# Design review: a nanobody against a Facklamia DUF1858 protein

A helical methionine stood out at the binding site on the target, a DUF1858 domain-containing protein from Facklamia, with the starting nanobody's framework and CDR3 gathered around it. Every structure and outcome here was predicted, and none was measured.

Target sequence: MNNQVNISQPVSQAVEGRPDLLNLLVEIGFTPLANPKMLATVGRLTSIKKGAKLINVPIDSIIQKLQWNGYEVIDTEEE

Starting nanobody: QVQLQESGGGLVQAGDSLRLSCAASGRTFSIVFMGWFRQAPGKEREFVAGILWSDGSTHYADFVKGRFTISRDNVKNTVYLQMNSLKPEDTAVYYCAAVAAEIYGGKPSLYDYWGQGTQVTVSS

Numbering runs sequentially along each chain, without an antibody scheme. That methionine, Met38, lay against the binder's Phe37, Val99, Asp112 and Trp114. CDR3 also ran along the target's Gly29 to Pro32 and reached Ile55, while CDR1 touched target Val42 and Leu54. A script chose the replacements, making each on the best design so far, the incumbent.

## 1. Ile103 and Asp112

The first trial put arginine in place of Ile103 and glutamine in place of Asp112, both in CDR3. Ile103 had no lasting target contact, whereas Asp112 rested on the target's Pro32 and Met38. The pair came out behind in the prediction. The variant had no reliable pose, and the two effects could not be separated.

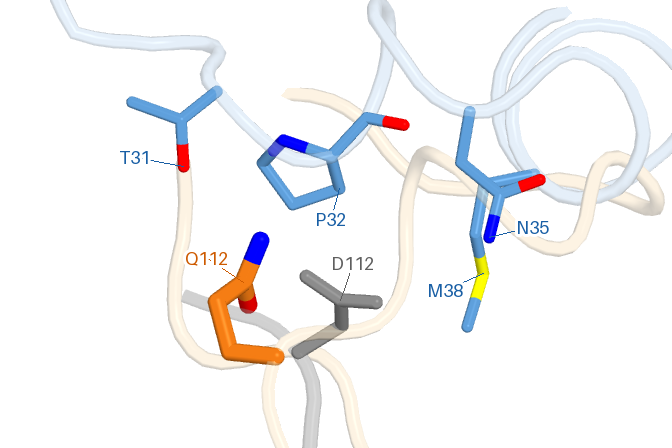
Glutamine (orange) in place of Asp112 (gray), overlaid on the earlier pose, with target Thr31, Pro32, Asn35 and Met38 in blue. The close-ups each come from a single predicted structure, whose polar contacts are dashed; the discussion ignores those that don't recur across predictions.

## 2. Asp112

Glutamine in place of Asp112 was then tried alone, at the contact with target Pro32 and Met38. The prediction put it behind the incumbent, with its placement uncertain. Glutamine is longer and neutral, so the aspartate's compactness or charge may have mattered.

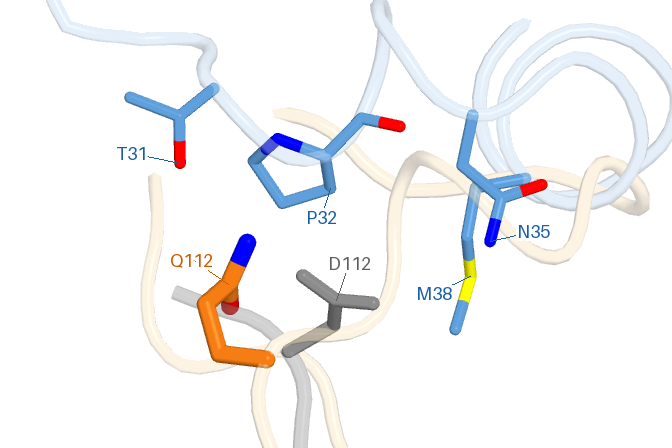
Glutamine in place of Asp112, overlaid on the earlier pose beside target Thr31, Pro32, Asn35 and Met38.

## 3. Val99 and Pro108

CDR3 received arginine in place of Val99, which touched target Pro32 and Met38, and valine in place of Pro108, which touched target Ile55 and Val57. This variant fell behind in the prediction and gave no trustworthy contacts. A long, charged side chain plausibly suited the nonpolar Met38 patch poorly, though the valine could also have contributed.

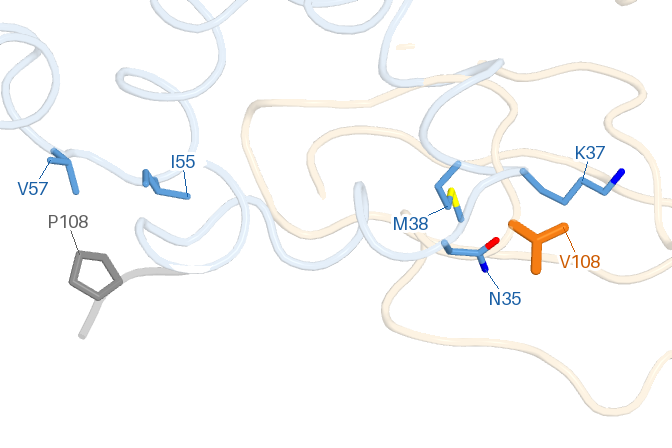
Valine in place of Pro108, overlaid on the earlier pose, with target residues including Ile55 and Val57.

## 4. Ile103 and Asp112

Threonine went in place of Ile103, which had no regular partner, and leucine in place of Asp112, next to target Pro32 and Met38. In the prediction the result came out behind, without a dependable pose. Leucine roughly keeps aspartate's branched shape, which hinted that shape was not enough, although the threonine clouded that reading.

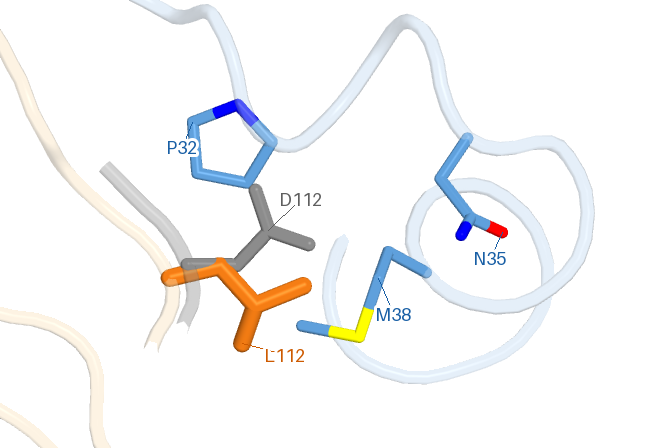
Leucine in place of Asp112, with target Pro32, Asn35 and Met38.

## 5. Ala97 and Leu110

This trial set proline in place of Ala97 and threonine in place of Leu110, both in CDR3. Ala97 only grazed target Met38. Leu110 hydrogen-bonded through its backbone to target Gly29 and Thr31, and lay against Pro32 and Ile55. The design came out behind in the prediction and could not be placed with confidence. Proline may have distorted the base of the loop, or the smaller, polar threonine may have covered the nonpolar patch less well.

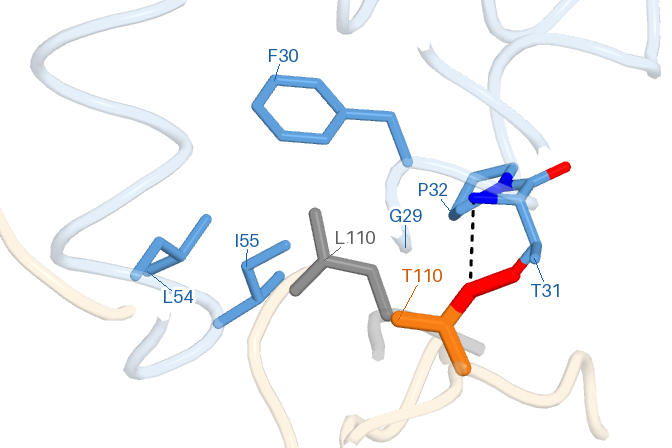
Threonine in place of Leu110, with target Gly29 to Pro32, Leu54 and Ile55.

## 6. His59 and Tyr111

Tryptophan in place of His59, a CDR2 residue touching target Leu45, came with isoleucine in place of Tyr111, a CDR3 residue brushing target Thr31 and Pro32. Together they finished behind in the prediction. No clear pose emerged to show whether the larger ring or the missing tyrosine was responsible.

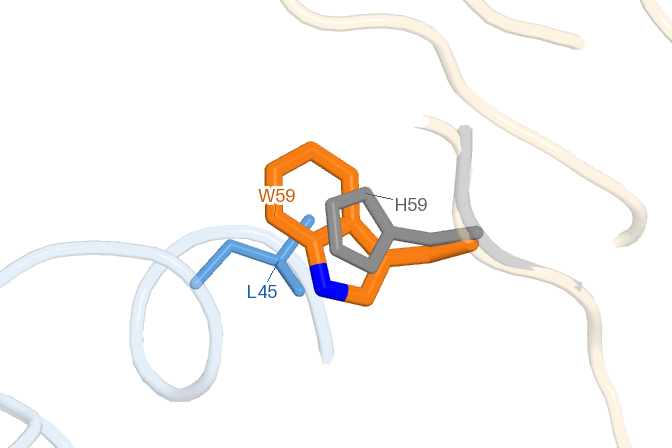
Tryptophan in place of His59, overlaid on the earlier pose beside target Leu45.

## 7. Asp112

Methionine in place of Asp112 altered only the residue facing target Pro32 and Met38. It came out behind in the prediction, its contacts unresolved. A hydrophobic side chain might seem a natural match for those neighbours, but this result and the glutamine both suggested a preference for something short and acidic.

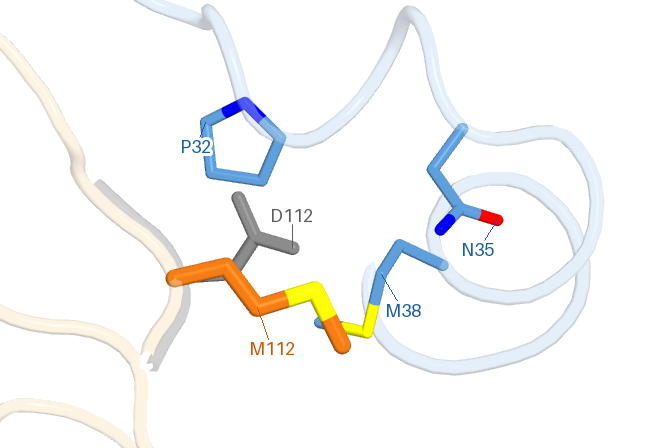
Methionine in place of Asp112, with target Pro32, Asn35 and Met38.

## 8. Val99 and Pro108

Isoleucine went in place of Val99, over target Pro32 and Met38, and serine in place of Pro108, against target Ile55 and Val57. The prediction left this pair behind, with no settled pose. The extra carbon may have crowded position 99, or serine may have loosened the loop.

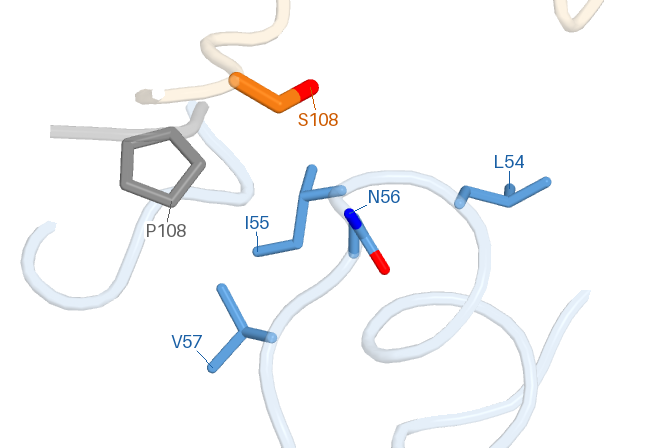
Serine in place of Pro108, overlaid on the earlier pose beside target Leu54 to Val57.

## 9. Val99 and Lys107

CDR3 took glycine in place of both Val99 and Lys107. The valine had covered target Pro32 and Met38, and the lysine had hydrogen-bonded to the backbone of target Glu27. The variant landed behind in the prediction. Its pose was uncertain, but losing both side chains and making the loop more flexible were plausible costs.

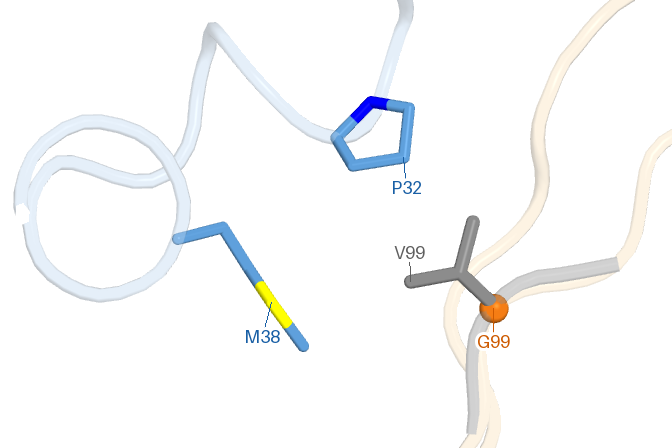
Glycine in place of Val99, overlaid on the earlier pose beside target Pro32 and Met38.

## 10. Ala97 and Lys107

Tyrosine in place of Ala97, at the fringe of target Met38, accompanied glutamine in place of Lys107, the partner of target Glu27. They came out behind in the prediction, with no convincing arrangement on the target. There may have been too little room for a ring at the loop's base, though neither replacement was isolated.

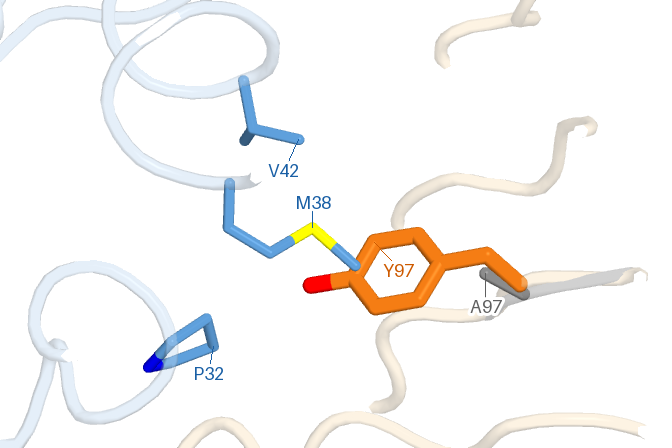
Tyrosine in place of Ala97, overlaid on the earlier pose beside target Pro32, Met38 and Val42.

## 11. Val99 and Lys107

Tyrosine was put in place of both Val99, which met target Pro32 and Met38, and Lys107, which bonded to target Glu27. The prediction placed the design behind and left its contacts in doubt. Variants with larger and smaller residues at 99 had now trailed, consistent with a close fit for valine, but each carried a second replacement.

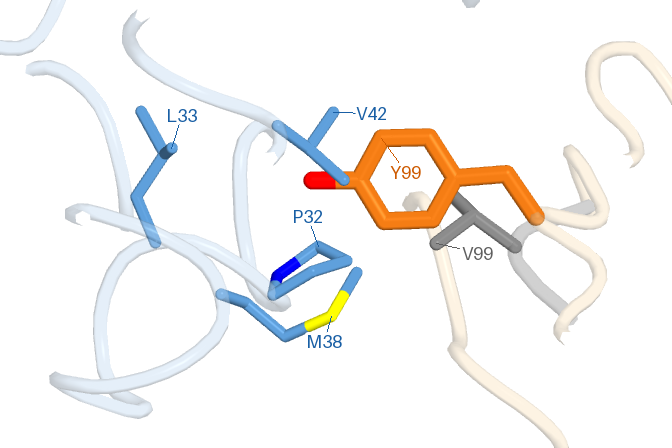
Tyrosine in place of Val99, with target Pro32, Leu33, Met38 and Val42.

## 12. Lys107 and Asp112

Next came threonine in place of Lys107, which reached the backbone of target Glu27, and phenylalanine in place of Asp112, on target Pro32 and Met38. This combination came out behind in the prediction, lacking a reliable pose. Threonine was perhaps too short for the hydrogen bond, and phenylalanine departed from the small acid apparently preferred at 112.

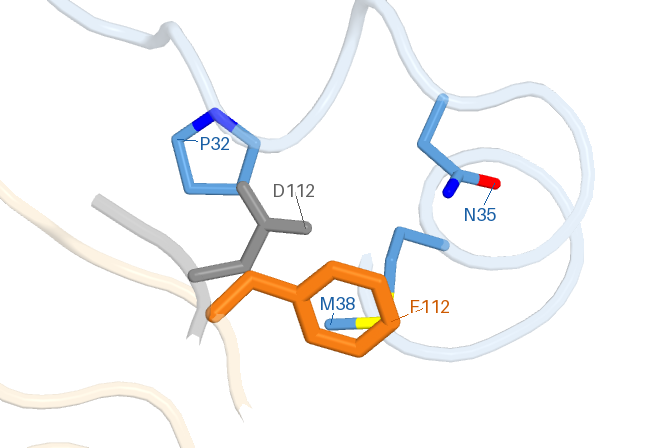
Phenylalanine in place of Asp112, with target Pro32, Asn35 and Met38.

## 13. Ala101 and Pro108

Serine in place of Ala101 and leucine in place of Pro108 changed two CDR3 residues leaning on target Ile55, the proline also on Val57. The pair ended behind in the prediction. Without a credible pose, added polarity at 101 and added bulk at 108 both remained possible causes.

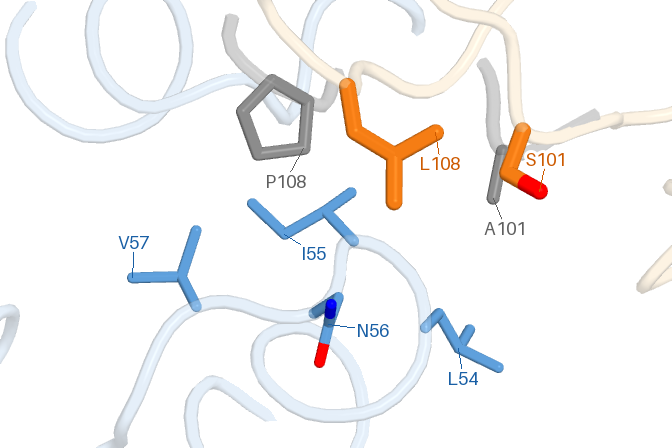
Leucine in place of Pro108 and serine in place of Ala101, with target Leu54 to Val57.

## 14. Phe33

In CDR1, leucine went in place of Phe33, which sat against target Val42. It came out about level in the prediction and was not carried forward. The leucine touched both Val42 and Leu45 of the target, suggesting that this nonpolar surface did not require an aromatic ring.

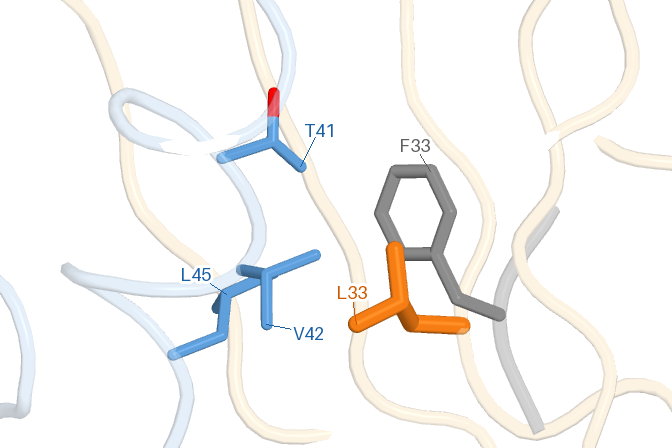
Leucine in place of Phe33, with target Thr41, Val42 and Leu45.

## 15. Ser54 and Pro108

Asparagine in place of Ser54, a CDR2 residue with no lasting target contact, was paired with aspartate in place of Pro108, which met target Ile55 and Val57. The design came out ahead in the prediction and became the incumbent, carrying both replacements forward.

Asn54 found no steady partner, and Asp108 kept only the Ile55 contact. Elsewhere, binder Asp112 gained a hydrogen bond to target Asn35, while binder Phe37 and Ala101 lost touch with target Met38 and Ile55, respectively. CDR3 may have settled differently. Simply removing proline seemed an insufficient explanation, since variants with valine, serine or leucine there had trailed, albeit with other replacements. Neither new residue could be credited alone.

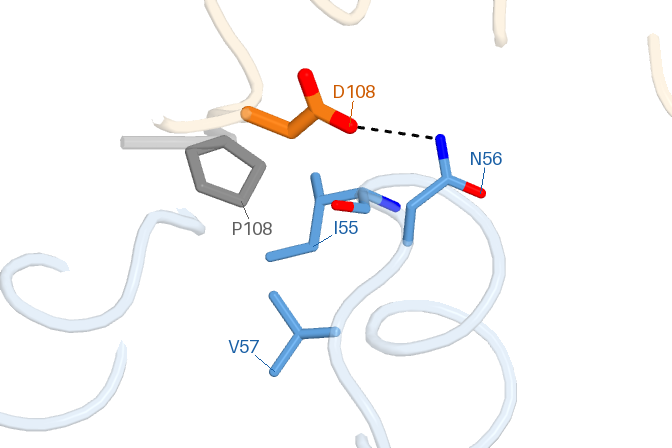
Aspartate in place of Pro108, with target Ile55, Asn56 and Val57.

## 16. Ala97

Valine was tried in place of Ala97, which just skimmed target Met38. The prediction put it far behind the new incumbent, with no dependable pose. Along with the proline and tyrosine variants, this suggested that the base of CDR3 needed a small residue, however little it touched the target.

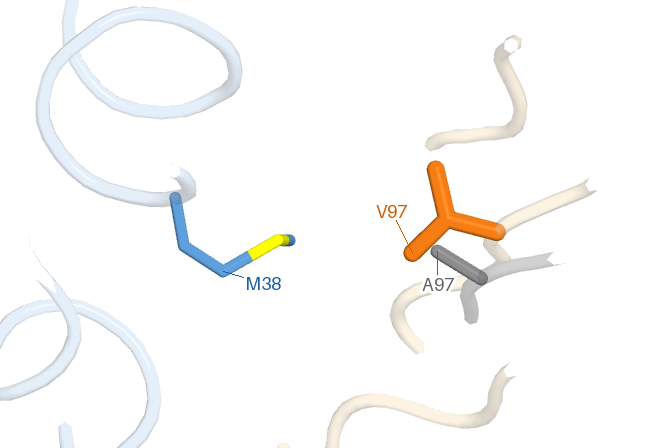
Valine in place of Ala97, with target Met38.

## 17. Ser109 and Leu110

CDR3 received lysine in place of Ser109 and tyrosine in place of Leu110. The serine lay against target Gly29, while the leucine made backbone hydrogen bonds with target Gly29 and Thr31 and touched Pro32 and Ile55. The variant came out far behind in the prediction, its position unresolved. Larger side chains may have kept the two backbones from pairing, though either replacement could have been responsible.

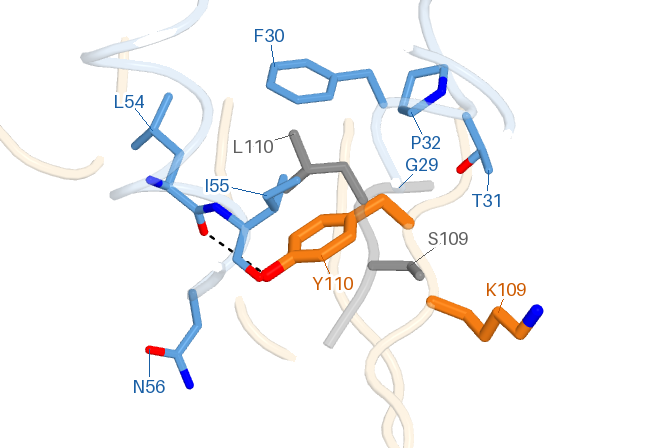
Tyrosine in place of Leu110 and lysine in place of Ser109, with target Gly29 to Pro32 and Leu54 to Asn56.

## 18. Tyr104

Arginine went in place of Tyr104, a CDR3 residue with no consistent target contact. It came out far ahead in the prediction and was kept. The arginine had no steady partner either, so its contacts did not explain the gain. An effect on loop shape or longer-range electrostatics was possible, but conjectural.

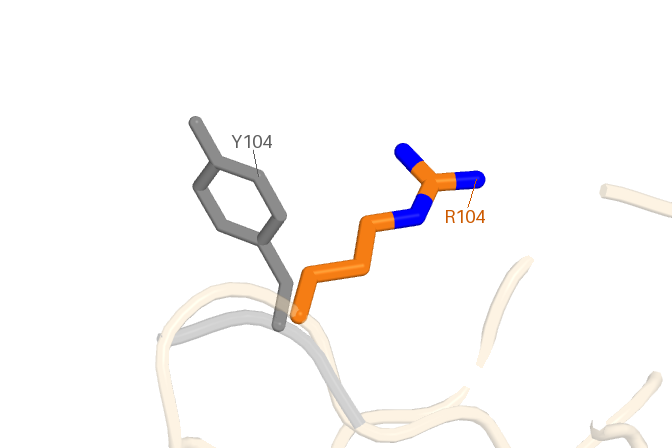
Arginine in place of Tyr104, with no target residue near enough to be drawn.

## The resulting design and the target's preferences

The best design carried asparagine in place of Ser54, aspartate in place of Pro108 and arginine in place of Tyr104. It came out far ahead of the start in the prediction, with an interface modelled at moderate confidence.

Final nanobody: QVQLQESGGGLVQAGDSLRLSCAASGRTFSIVFMGWFRQAPGKEREFVAGILWNDGSTHYADFVKGRFTISRDNVKNTVYLQMNSLKPEDTAVYYCAAVAAEIRGGKDSLYDYWGQGTQVTVSS

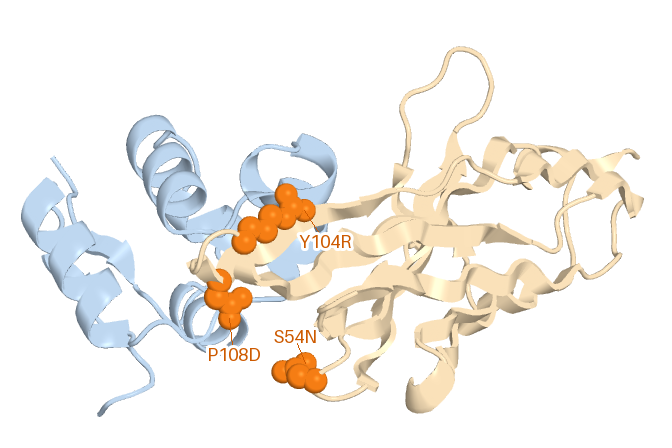
The whole final complex, with the target pale blue, the binder pale orange and the side chains that differ from the start as orange spheres.

The predictions favored a largely nonpolar interface supported by hydrogen bonds. Binder Val99, Asp112 and Trp114 surrounded target Met38, with Asp112 also bonding to Asn35. Binder Ser109 and Leu110 followed the stretch from target Gly29 to Pro32, the leucine supplying both backbone bonds and packing, and binder Lys107 held the backbone of target Glu27.

On the helices, binder Phe37 and Phe47 covered target Thr41, binder Leu52 and His59 met target Leu45, and binder Val32 touched target Leu54. Either phenylalanine or leucine served at binder position 33, against target Val42.

Where single replacements gave clear evidence, the predictions favored a small alanine at 97, a short, acidic aspartate at 112 and arginine at 104. Asp108, beside target Ile55, was favored together with Asn54. The predictions argued against enlarging Ala97 or making position 112 longer and neutral, and, on the weaker evidence of paired replacements, against disturbing Val99, Lys107, Ser109 or Leu110.